The target is an AAA+ ATPase domain-containing protein from Bacillota.

Target sequence, possibly a single domain: MACVKVASFPFFKTLDDFDFDFQPTVNKQQIMDLASLRFIENNENILFVGTPGVGKTHLATAIGIECARSRYSTYFISFHELIAQLKKALLENRLETRLKHFAKYKILIIDEIGYLPIDLDASNLFFQLIAKRYEKHCTIITTNSNFSKWPDIFGSPTIANAILDRLLHHSHIISIKGPIL

Starting nanobody, numbered sequentially along the chain: QVQLQESGGGTVQPGGSLKLSCSAAPERDTIIYRMGWFRQAPGQEREFVAGIRAFSGTTYYADSVKGRFTISRDNAMNAVYLQMNSVKAEDTAVYYCAAEVIIYGATPVLRFRYWGQGTQVTVSS

Here is the predicted structure of the unmutated complex.
């Protein structure tokens, strides 16, 4: 239970709380397979892609709760708050310490990537974090933007593609397109 | 799923050059993660030649072709190329285009899974 308390989940909603019948575009068996936590053994990532309000954050949080209940170090943060903390750490000359802090979690959930564009400095900071986590830990993300839009979001095709290269390498991509929940 | 088709094979003199092409046609649920070239000479195992990561553009080469072969891709045409320079007799083989993909809703598979039919390259004096 300590892992659940420190994970900073935005709400406490489990898979039992998700209405799969109301969101038929989600493959329930696939979600239950992810909830078995086998993806952690190979440091696989999970990417939830879909329009706002279709259940991405609920599913990401629910899987995160399962990880924390199984005593994996787990942390939830919105993309914009993550960027804000990294920028602050850079200005305070403690960036490496802050990158290591986020890089240590076995499961890091980053919510709402691409809701608003970010500047190049922020994009570089995010890449540094993704590179530190690459092939070592599991990153779960939610986004309302297909990957073709990521160059615009990150302000650079080069940086966006470097991020995608690492995030997609060992990944489960879950597309959710149905009704707003 | 992805369909791969090679072209550009043929006969070339030692020290000469040849460019192979591979077009890729992935389905909508399929993201190409890596593309590469493999080759197989008669009586030999298929061996890696060169590869390129689709997003970063990072390239990889077998030691036997470093400095002589260049892999590249065309952003507009969904294609990958192998520029073969300073060719040697030991480069004679069937060359295969290959892809590693990510399929929406599937468990990731960490290998080249899709293959073209192959194109013959013959280096002869």

Every structure and outcome here is a computed prediction, untested by experiment.

## Design 1

Q: Is G105->V in the binder's CDR3 likely to make it stickier?

A: No, likely far less sticky. The glycine backbone hydrogen-bonds to target Q30 and to the backbone of strand residue I173. With valine, no reliable binding mode emerges, suggesting that this close approach leaves little room for a side chain.

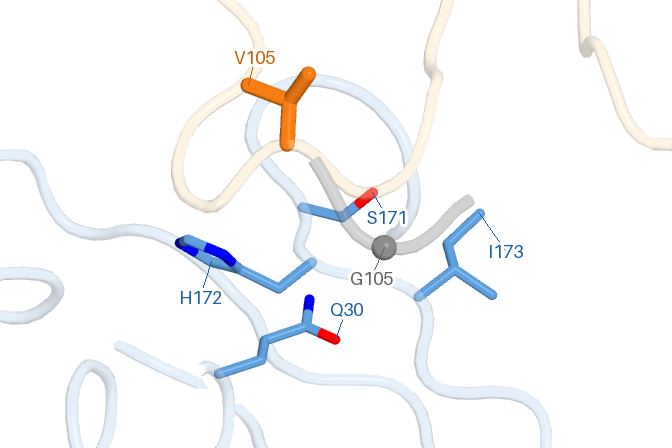
G105->V overlaid on the parent's pose near Q30, S171, H172 and I173, with the old residue gray, the new orange and the target blue. The close-ups each come from a single predicted structure, whose polar contacts are dashed; the text follows the consensus of the predictions, so the two can differ.

## Design 2

Q: Would you expect Y104->L in CDR3 to destabilise the complex?

A: Yes, it is likely destabilised. Tyrosine lies against target I173 and S175, while leucine reaches only I173. The broad ring probably covers this strand better.

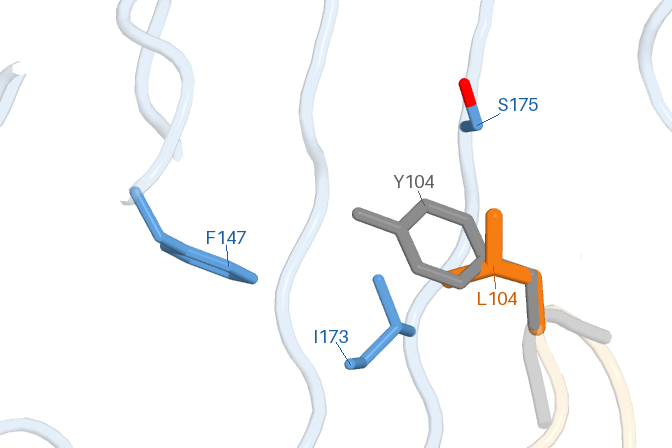
Y104->L with target F147, I173 and S175.

## Design 3

Q: What do you predict G105->A does to target engagement?

A: Probably weaker engagement. Alanine keeps the backbone bond to target I173 but loses the one to Q30. Even a methyl group seems unwelcome, though less so than valine.

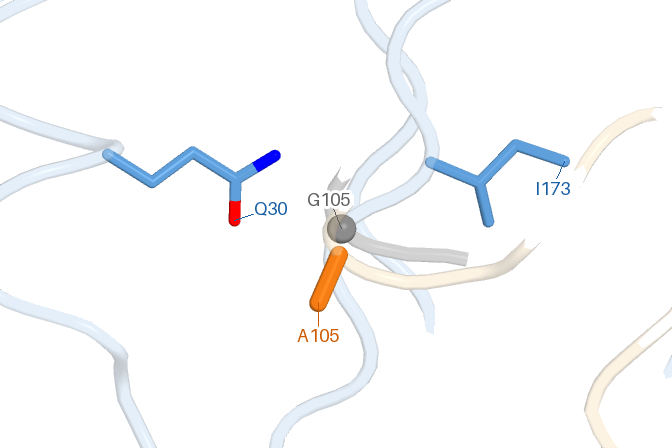
G105->A with target Q30 and I173.

## Design 4

Q: Would Y33->F in CDR1 make the binder better?

A: Probably, yes. Tyrosine hydrogen-bonds to target D165, including its backbone, and rests against D165, L168 and H169. Phenylalanine keeps only the packing on D165 and H169. Lost contacts do not explain a gain, but the hydroxyl may cost more to bury than its bonds repay. This design becomes the parent sequence.

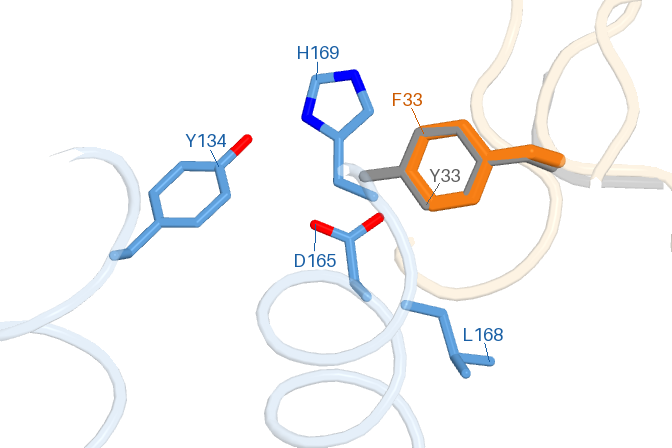
Y33->F with target Y134, D165, L168 and H169.

## Design 5

Q: How would F112->Y in CDR3 change engagement?

A: It is predicted to leave engagement about the same. Neither ring makes lasting contact with the target, so the added hydroxyl has no evident partner there. The parent sequence keeps F112.

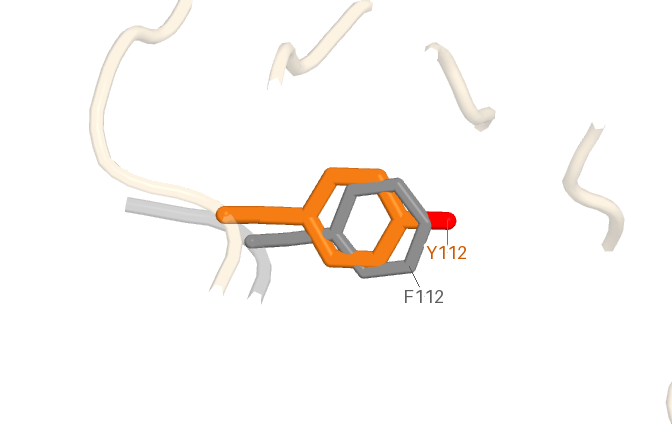
F112->Y, with no target residue close enough to show.

## Design 6

Q: Is I102->V in CDR3 likely to make the binder stickier?

A: No, likely less sticky. Isoleucine bridges target L168 and I173, while valine, one carbon smaller, touches only I173. Binder F33 picks up L168, apparently without making up for the loss.

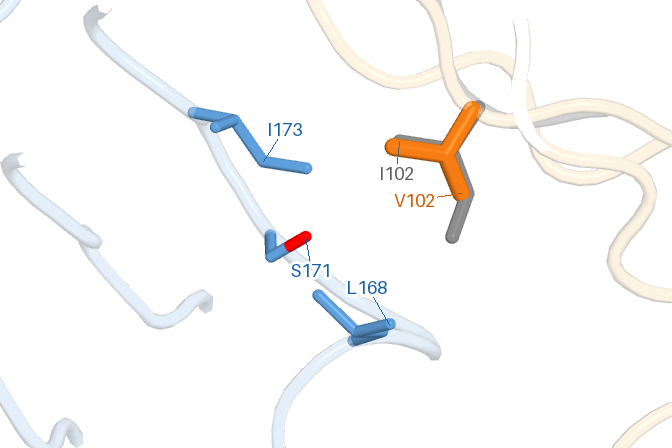
I102->V with target L168, S171 and I173.

## Design 7

Q: Would you expect R53->N in CDR2 to destabilise the complex?

A: Yes, it is likely severely destabilised. Arginine forms a salt bridge with target D165 and a hydrogen bond with Y134. Short, neutral asparagine cannot supply that salt bridge, which may be why no convincing complex is predicted.

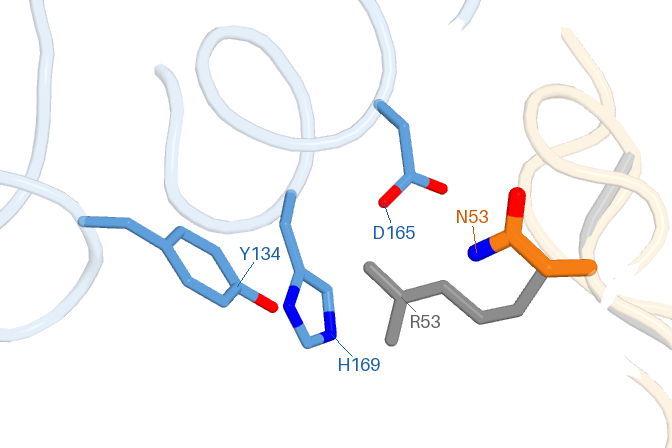
R53->N overlaid on the parent's pose near target Y134, D165 and H169.

## Design 8

Q: What consequence do you predict for T107->F in CDR3?

A: Probably weaker engagement. Threonine sits against target H172, whereas phenylalanine contacts the target's D33 instead. The ring may be too bulky to settle beside the histidine.

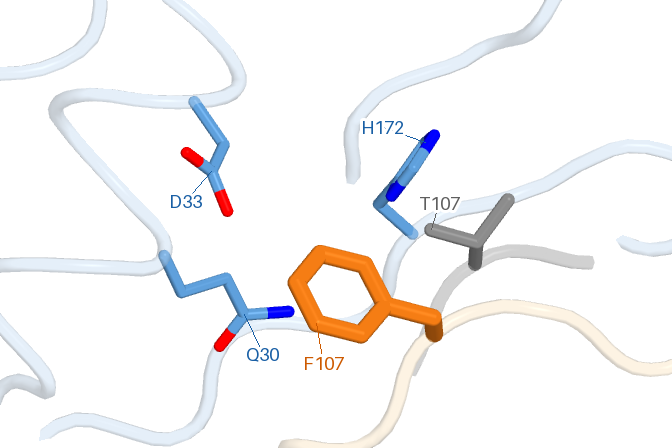
T107->F with target Q30, D33 and H172.

## Design 9

Q: Would F33->G make the binder better?

A: Probably not; it looks far worse. Glycine removes the ring that rests on target D165 and H169, and the binder's placement becomes uncertain. The hydroxyl is dispensable here, but the ring seems essential.

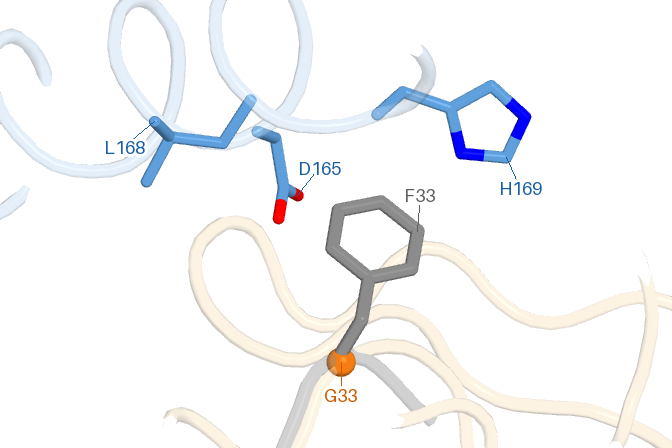
F33->G with target D165, L168 and H169.

## Design 10

Q: How would R53->Q change the binder's engagement?

A: It is predicted to weaken engagement sharply. Arginine's links to target Y134 and D165 again give way to no dependable pose. Glutamine is longer than asparagine but also neutral, so arginine's charge, its full reach or both probably matter.

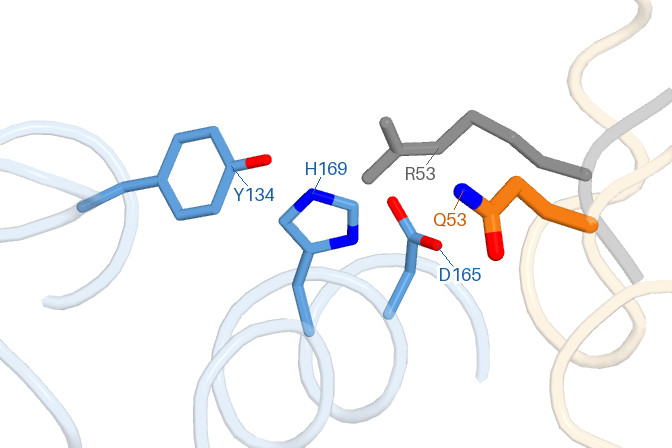
R53->Q with target Y134, D165 and H169.

## Design 11

Q: Is L110->I in CDR3 likely to make the binder stickier?

A: No, likely much less sticky. Leucine leans on target H169 and H170, and its isomer yields no trustworthy pose. The contacts do not reveal why, though branching next to the backbone may disturb the loop.

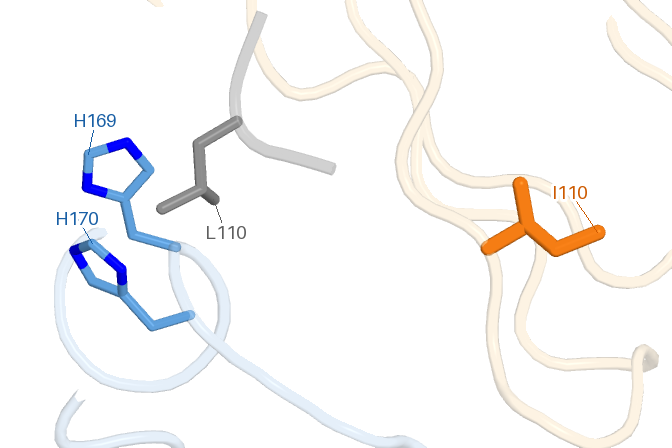
L110->I overlaid on the parent's pose near target H169 and H170.

## Design 12

Q: Would you expect T107->P to destabilise the complex?

A: No, it is likely stabilised. Both residues touch target H172, so contacts alone do not account for the gain. Proline is compact and restricts the backbone, which may hold CDR3 in a suitable shape. It joins F33 in the parent sequence.

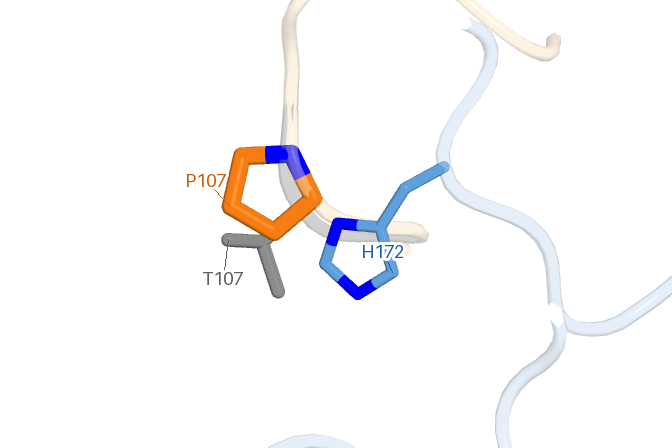
T107->P with target H172.

## Design 13

Q: What do you predict L110->D does to target engagement?

A: Probably stronger engagement. Leucine's packing on target H169 and H170 is exchanged for a hydrogen bond to H169. Histidine can donate to a carboxylate, so a polar partner plausibly suits this spot. Aspartate also shares leucine's lack of branching next to the backbone. D110 enters the parent sequence.

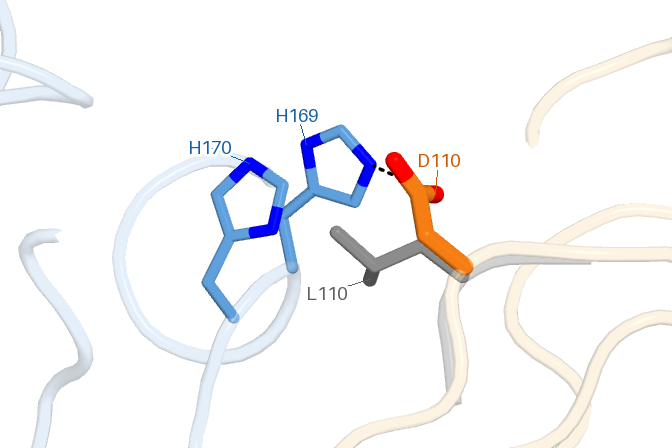
L110->D with target H169 and H170.

## Design 14

Q: Would F33->N make the binder better?

A: Probably not; it looks much worse. Phenylalanine covers target D165 and H169, while asparagine only grazes H169. Although both neighbours are polar, the site appears to need a large, flat surface.

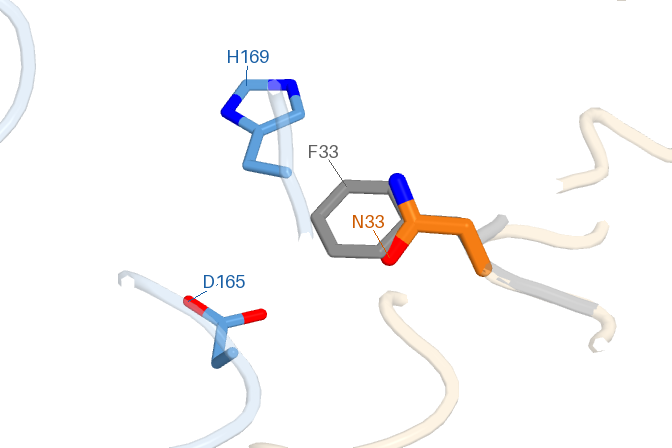
F33->N with target D165 and H169.

## Design 15

Q: How would G105->L change the binder's engagement?

A: It is expected to weaken engagement greatly. Leucine retains the backbone bonds to target Q30 and I173 and even adds contact with I174, so the contacts do not explain the drop. With alanine and valine also losing, crowding or a need for glycine's backbone freedom is a reasonable inference.

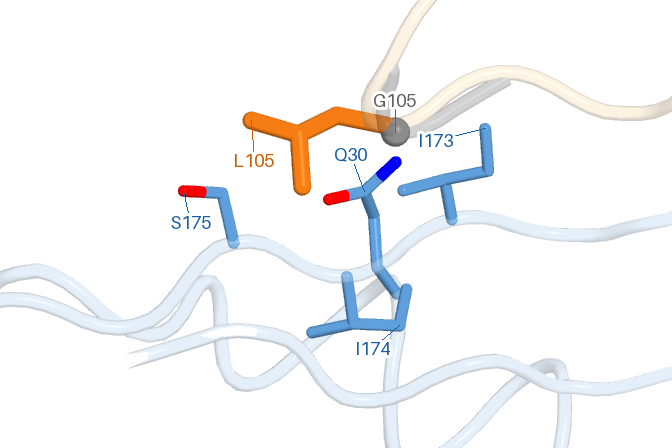
G105->L with target Q30, I173, I174 and S175.

## Design 16

Q: Is A106->S in CDR3 likely to make the binder stickier?

A: No, likely about unchanged. Alanine brushes target Q30, S171 and H172, and serine brushes only the last two. Binder P107 settles against H172, with no evident benefit. The parent sequence keeps A106.

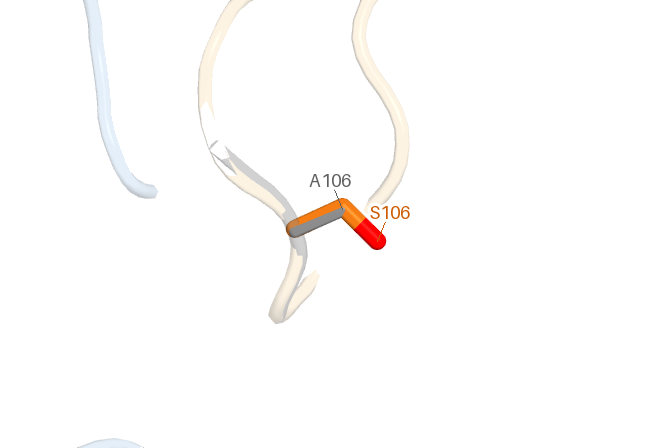
A106->S, with no target residue close enough to show.

## The resulting binder

The best design is Y33->F + T107->P + L110->D, predicted to be far better than the start, with a confidently modelled interface.

Final sequence: QVQLQESGGGTVQPGGSLKLSCSAAPERDTIIFRMGWFRQAPGQEREFVAGIRAFSGTTYYADSVKGRFTISRDNAMNAVYLQMNSVKAEDTAVYYCAAEVIIYGAPPVDRFRYWGQGTQVTVSS

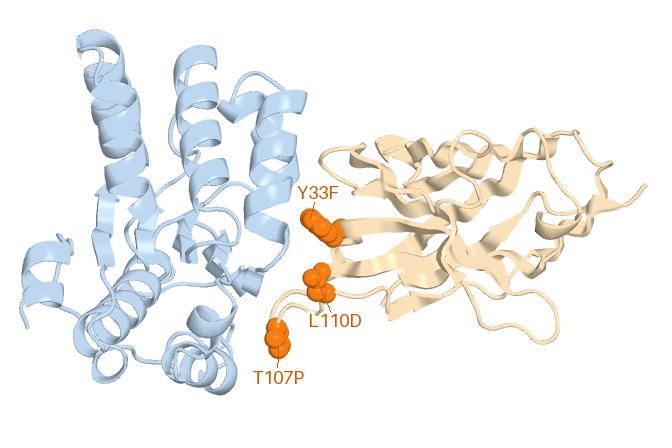
The final complex, target pale blue and binder pale orange, with the substituted side chains as orange spheres.

Against the target's helical surface around D165 and H169, the predictions favor a phenylalanine ring at binder position 33, arginine at 53 to pair with D165 and Y134, and aspartate at 110 to hydrogen-bond with H169. Binder I31, R34, F55 and S56 also contact the target's helices, though no substitution tests them.

Along the target's strand from S171 to S175, they favor isoleucine at binder position 102 to bridge I173 and nearby L168, tyrosine at 104, glycine at 105 for a close backbone pairing, and proline at 107. Binder P108, also untested, rests on target E44 and H170 to H172. Positions 106 and 112 tolerate the conservative changes tried.

The predictions argue against losing the binder's ring at 33, neutral amides at 53, smaller side chains at 102 or 104, adding a side chain at 105, a bulky ring at 107 and isoleucine at 110.